# Fitting a helical minibinder to the strands of peptidase S24

The site on this bacterial peptidase S24 is made largely of β-strands, with aromatic and aliphatic side chains lying among backbone polar groups and charged loops. A binder has to cover the greasy surface while paying for any polar group it takes away from water.

Target sequence: MRNPKKLERAAAIQRGLTPVENSNAMLPPGSHPLLARPVPAGFPSPADDYIEGCISLDDYLVRHKEATFFLKVAGDSMRGLAIFDGDLLVVDRALQAVHESVVIAVLDHEFTVKQLLHTPTGYVLHAANPAYPDIVIRPEQELTIWGVVRWAIHRVSV

Starting binder, 86 residues: PSERELRRRFVALAARAFAGDVSVYDELVDVMKGLLENNEAEHGDTQDYKDMLAATERAEATTEPKERKLAMRAAIAETVTFLLNN

A model of the two together, with the target as the first chain:
Amino acid sequence: MRNPKKLERAAAIQRGLTPVENSNAMLPPGSHPLLARPVPAGFPSPADDYIEGCISLDDYLVRHKEATFFLKVAGDSMRGLAIFDGDLLVVDRALQAVHESVVIAVLDHEFTVKQLLHTPTGYVLHAANPAYPDIVIRPEQELTIWGVVRWAIHRVSV
Amino acid sequence: PSERELRRRFVALAARAFAGDVSVYDELVDVMKGLLENNEAEHGDTQDYKDMLAATERAEATTEPKERKLAMRAAIAETVTFLLNN
């Protein structure tokens, strides 16, 4: 009889995943199993029977290690982009902000979290909340993009 | 110095610190301490203030160059967090 775990490892290799070579194999330090999500077929598969690979959240969340910060946000000005009070933001200072980037901006020495819009007439700092007005940047104002927000990590269970 | 002046200097010095200029570290600590002094009466009971204070004191006390770089980056992050939220 063929070993079912050998078949699962062969399938993982075909998908370009890092297979578990034996049941006692150790994951790299600071990594965790990333379980497979099989193609939907109308029934769930046991998650602990198939490992798609491993994940390090440090590697997954952080593109530029020396330029990355984690910040807690307060308030609700960005809830329309699923950024909520108490979320942990992953901010990258090495990325160049582009149109629609969520940014930590400094405007006239005030820090804020906004979506940067590049329009034909200039930049706009857009709140993702209708209770907060857009800020159209005038030429005399000092705008600095402190960093680009790549992730908002939201805890959904206490 | 005024809150506006300290914020302007913080942004400029922090950018230089991230570019690898360690010569600004002492001035940056002084600026962050000035921000803490200006904000103690209004915000001193907040967690963001306490976190900024602790990180700034650690960066001031750390003398080993590799460890001080890490402590300065943490202090800058806590300062941005405080300024963003308050």

The binder's helix 1 meets the target's H109, F111, W146 and R93, while helix 4 runs from the target's E66 across F69 and L71 to A74. Every structure and binding outcome here is a prediction from a modelled interface, not a measurement. Each round modifies the incumbent, the best design so far, and is compared with it.

## Round 1: T to W at position 81, L to M at position 83

This variant is predicted to be a far weaker binder than the starting design, which remains the incumbent. In helix 4, T81 only grazes the target's L71 and K72, and L83 rests on its F111. The variant yields no reliable bound structure. Tryptophan may be too large beside the strand, but the methionine could also contribute.

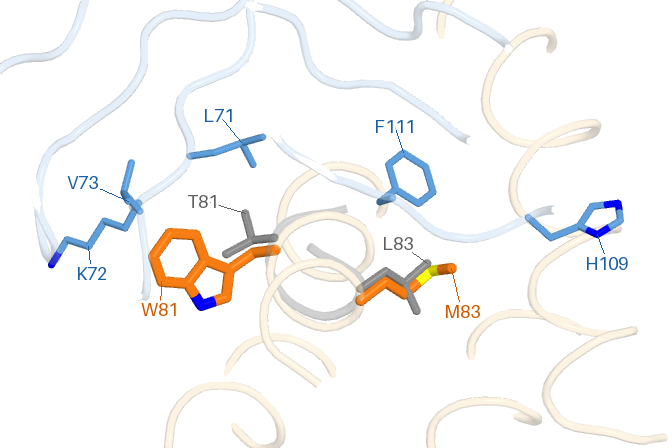
T to W at 81 and L to M at 83 near target L71, K72 and F111, with old side chains gray, new ones orange and target residues blue. In every panel, a dashed line is a polar contact in that particular model; a bond that most other predictions lack is treated as absent in the text.

## Round 2: I to L at position 76, A to F at position 77

With these helix 4 substitutions, the binder is expected to bind less strongly, and neither is kept. I76 lies against the target's F69 and W146, whereas leucine, which branches farther from the backbone, makes no lasting contact. F77 reaches F69, as alanine already does. Binder R4 and R7 also leave the target's H109, suggesting a shift across the interface.

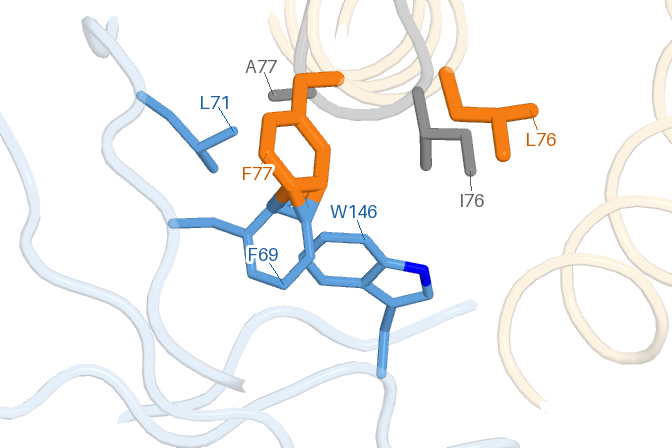
I to L at 76 and A to F at 77, with target F69, L71 and W146.

## Round 3: F to M at position 18, A to N at position 77

The binder's predicted hold is stronger, and this variant becomes the incumbent. In helix 1, M18 keeps phenylalanine's contacts with the target's F69 and R93 but gives up W146. N77 still touches F69 and adds a hydrogen bond to the target's F70 backbone. An amide suits an available strand backbone and plausibly offsets some lost contacts, though the two substitutions cannot be separated.

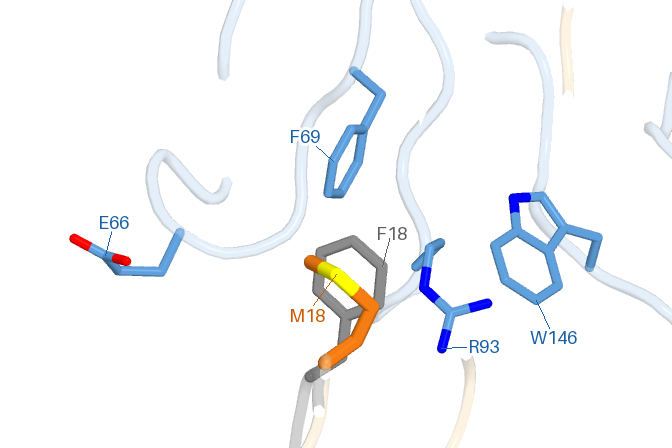
F to M at 18, with target F69, R93 and W146.

## Round 4: N to Y at position 85

The tyrosine variant is a weaker binder in the model and is dropped. Near the end of helix 4, either residue hydrogen-bonds to the backbone of the target's K72 and A74 and touches V73 and A74. Contacts with the target's E66 even return elsewhere, so the contacts do not explain the loss.

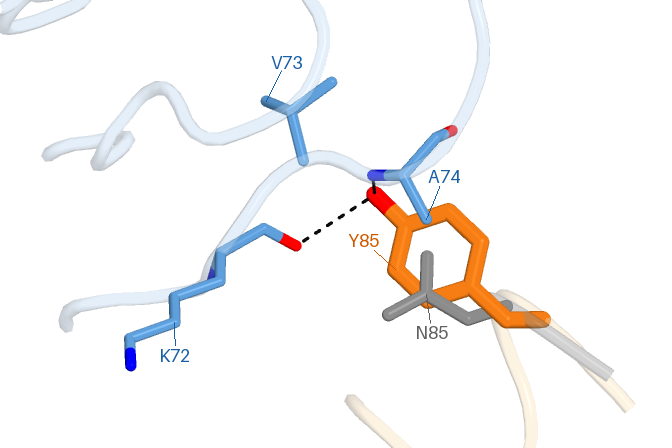
N to Y at 85, with target K72, V73 and A74.

## Round 5: I to V at position 76, T to N at position 81

Edited this way, the binder should bind more strongly according to the prediction, and both substitutions carry forward. I76 now touches only the target's W146, while the smaller valine reaches F69 too. N81 turns threonine's glancing contact into packing on the target's L71 and a hydrogen bond to its K72 backbone. Binder V80 also gains L71. The pair may seat helix 4 more closely along the strand.

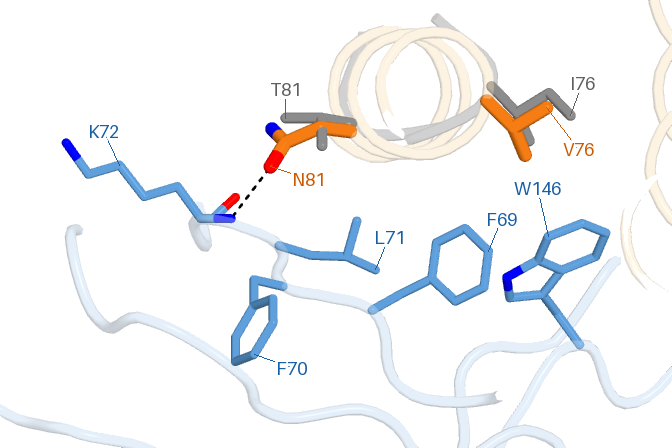
I to V at 76 and T to N at 81, with target F69, L71, K72 and W146.

## Round 6: K to A at position 69

The computed hold is essentially unchanged, so the incumbent keeps its lysine. In this model, K69 of helix 4 only brushes the target's E66, and alanine makes no persistent contact. Their salt bridge comes and goes between models and probably contributes little.

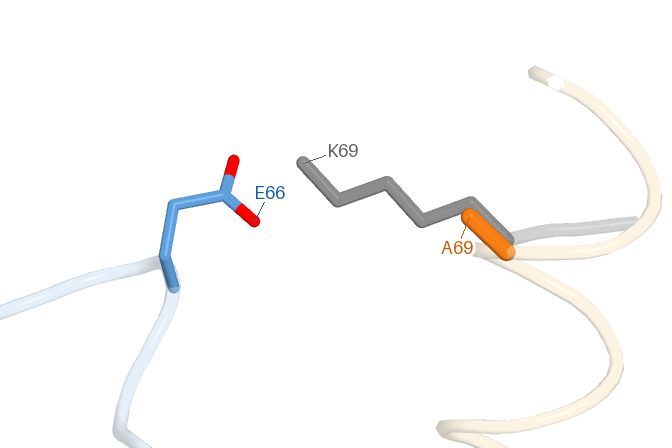
K to A at 69, with target E66.

## Round 7: A to D at position 14

The aspartate variant is a stronger predicted binder and becomes the incumbent. A14, in helix 1, simply sits against the target's W146. D14 hydrogen-bonds to that tryptophan and forms a salt bridge with the target's R93. Binder M18 gains the target's A67 and R93, while V76 loses W146. This lone substitution earns the credit, probably because the carboxylate finds both a positive charge and an indole donor.

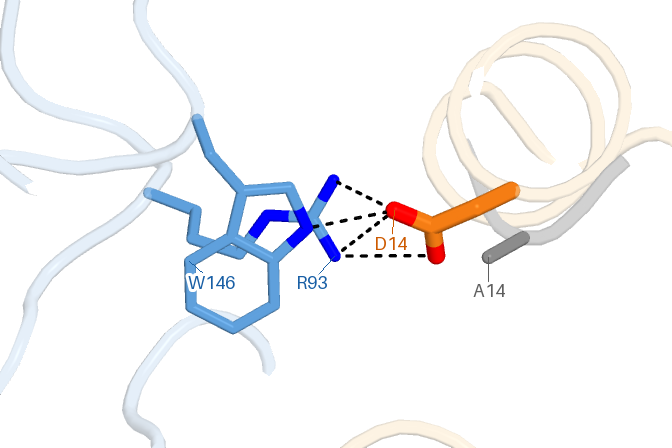
A to D at 14, with target R93 and W146.

## Round 8: V to I at position 11, V to L at position 80

These substitutions are expected to make the binder bind far less strongly, and both valines stay. I11 in helix 1 keeps the target's V106 and F111, and L80 in helix 4 keeps its L71, F111 and W146. Only a little packing is lost elsewhere, which hardly explains so large a drop. Extra carbons on both helices may overfill the space around F111.

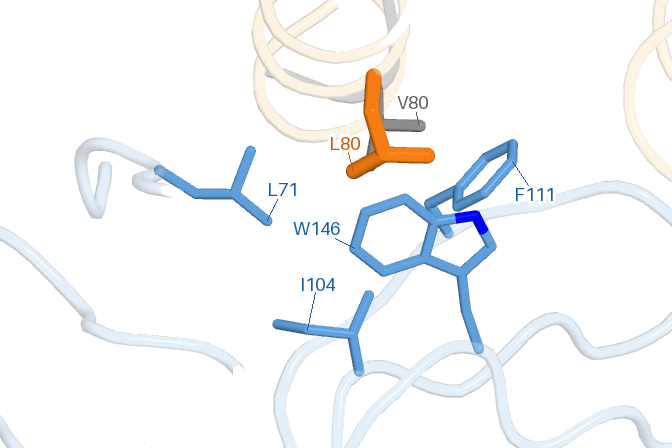
V to L at 80, with target L71, I104, F111 and W146.

## Round 9: R to Q at position 8

The modelled hold stays about the same, and R8 is retained. Glutamine lies against the target's H109 just as arginine does, so this helix 1 contact seems not to need a charge. Binder N81 loses its packing on the target's L71 at no evident cost, a caution against reading much into that contact.

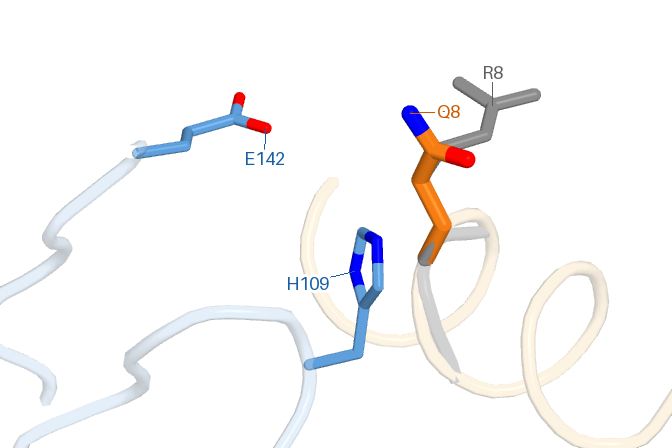
R to Q at 8, with target H109 and E142.

## Round 10: R to H at position 7, R to Y at position 8

This variant is predicted to be a weaker binder and is set aside. Both new rings touch the target's H109, and H7 hydrogen-bonds to its backbone, but R7's salt bridge to the target's E110 disappears. Binder R4 also loses H109. A shorter, mostly neutral histidine is likely a poor replacement for that arginine, although the tyrosine may share the blame.

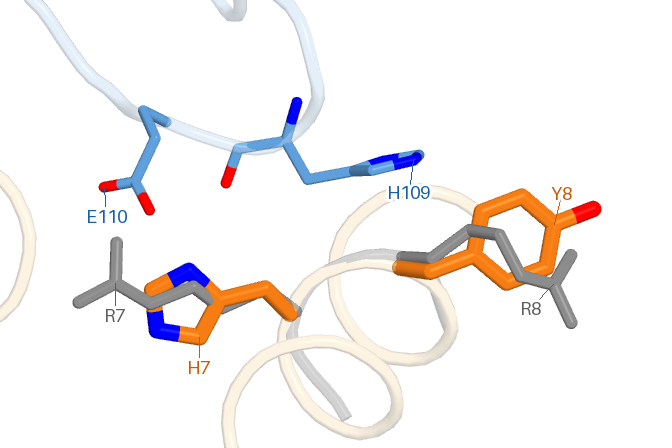
R to H at 7 and R to Y at 8, with target H109 and E110.

## Round 11: R to F at position 73

With phenylalanine here, the binder is expected to bind about as strongly, so the incumbent stands. R73 in helix 4 hydrogen-bonds to the target's K65 backbone and lies along E66 and F69. F73 gives up the bond and extends its packing to the target's A67 and T68, apparently an even trade.

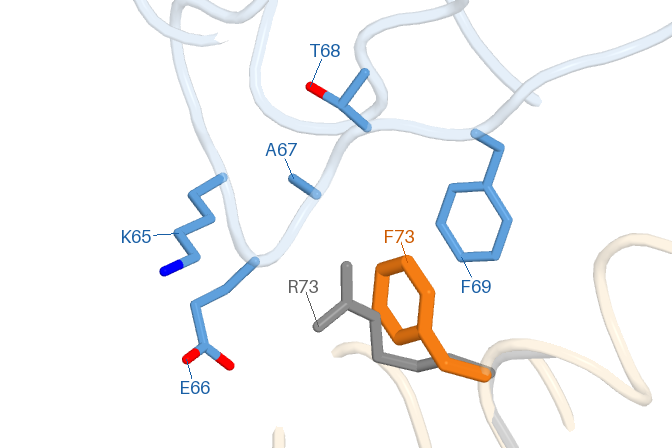
R to F at 73, with target K65 through F69.

## Round 12: M to H at position 18, N to A at position 77

The predicted hold is weaker, and neither substitution is kept. H18 retains the target's A67 and R93 but loses F69. A77 still touches F69 but has no amide to bond with the target's F70 backbone, and binder V76 loses F69 as well. This fits a useful role for N77, without isolating it from position 18.

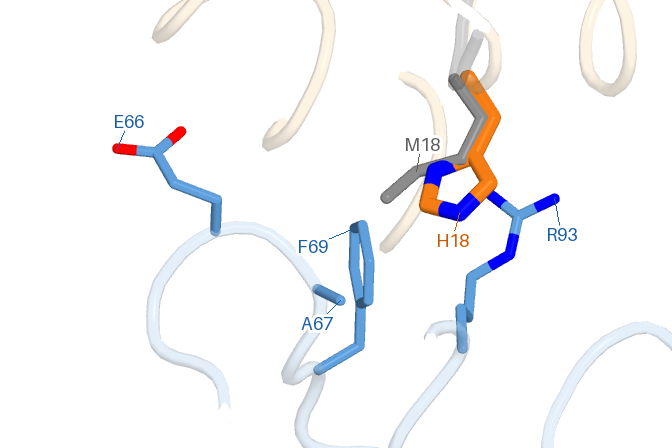
M to H at 18, with target A67, F69 and R93.

## Round 13: V to L at position 76, V to M at position 80

This variant is a weaker binder by prediction, so the valines remain. L76 scarcely reaches the target's F69, echoing round 2. M80 keeps the target's F111 and W146 but loses L71, and binder F10 comes off F111. Longer side chains yield less packing here, perhaps because they hold helix 4 away from the strands.

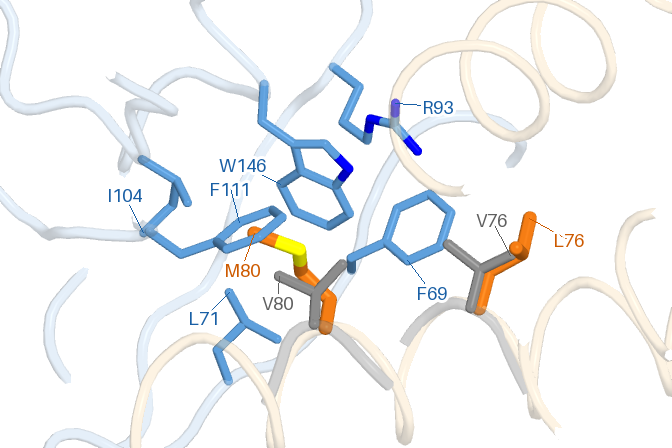
V to L at 76 and V to M at 80, with target F69, L71, F111 and W146.

## Round 14: N to G at position 85

The glycine version should bind about as strongly in the model, and N85 stays. Glycine loses the hydrogen bonds to the target's K72 and A74 backbone and only skims A74. Those bonds seem dispensable, so tyrosine's cost in round 4 may reflect its bulk.

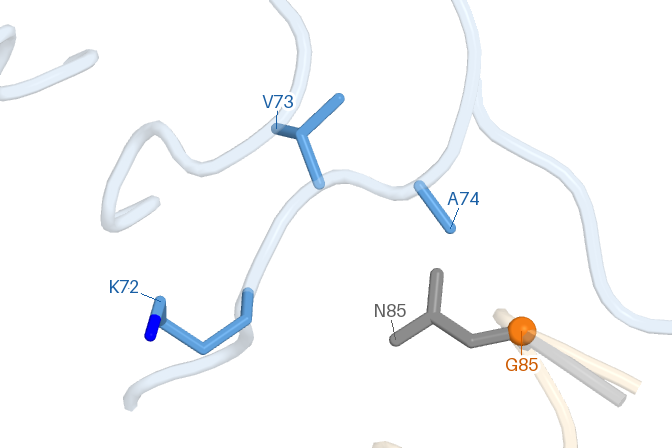
N to G at 85, with target K72, V73 and A74.

## Round 15: V to Q at position 80, N to L at position 81

The binder's predicted hold is far weaker, and the incumbent stands. No dependable complex emerges, so the new contacts are unknown. Glutamine would put an amide where V80 meets the target's L71, F111 and W146, while leucine cannot make N81's hydrogen bond to the target's K72 backbone. Either mismatch could be responsible.

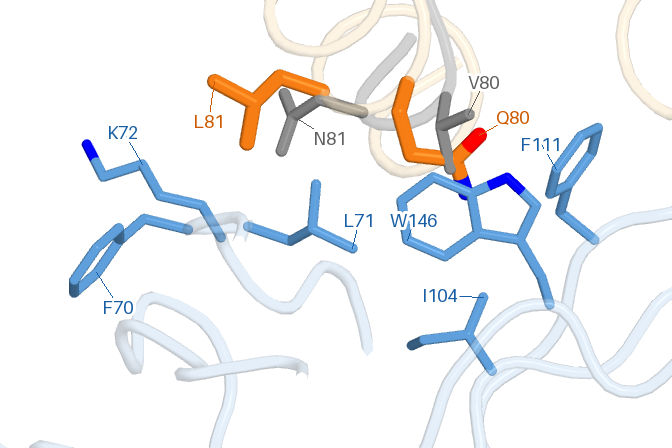
V to Q at 80 and N to L at 81, with target L71, K72, F111 and W146.

## The resulting design

The best design comes from round 7 and carries D14, M18, V76, N77 and N81. It is predicted to bind far more strongly than the start, with a confidently modelled interface.

Final sequence: PSERELRRRFVALDARAMAGDVSVYDELVDVMKGLLENNEAEHGDTQDYKDMLAATERAEATTEPKERKLAMRAAVNETVNFLLNN

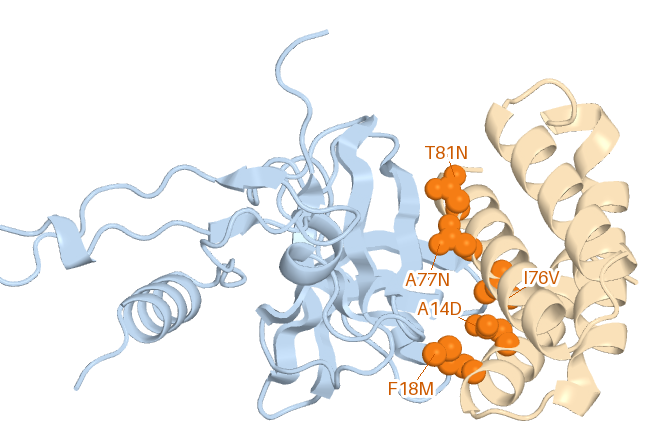
The final complex, with the target pale blue, the binder pale orange and side chains that differ from the start as orange spheres.

## What this target wants

The predictions favor compact hydrophobic residues at binder positions 11, 76 and 80, against the target's V106, F111, F69, L71 and W146. Binder F10, L83 and L84 complete the cover over F111, and M18 meets F69.

Around that core, they favor polar groups with specific partners. The clearest is D14, facing the target's R93 and W146. Binder N77 and N81 bond to the target's F70 and K72 backbone, and R7 pairs with its E110, though these were tested only in paired substitutions. Binder positions 8, 69, 73 and 85 each tolerate a different side chain without predicted gain.

The models argue against extra bulk at 11 and 80 together, leucine at 76, a longer or polar residue at 80, large hydrophobes at 81 and tyrosine at 85. Only the last was tested alone.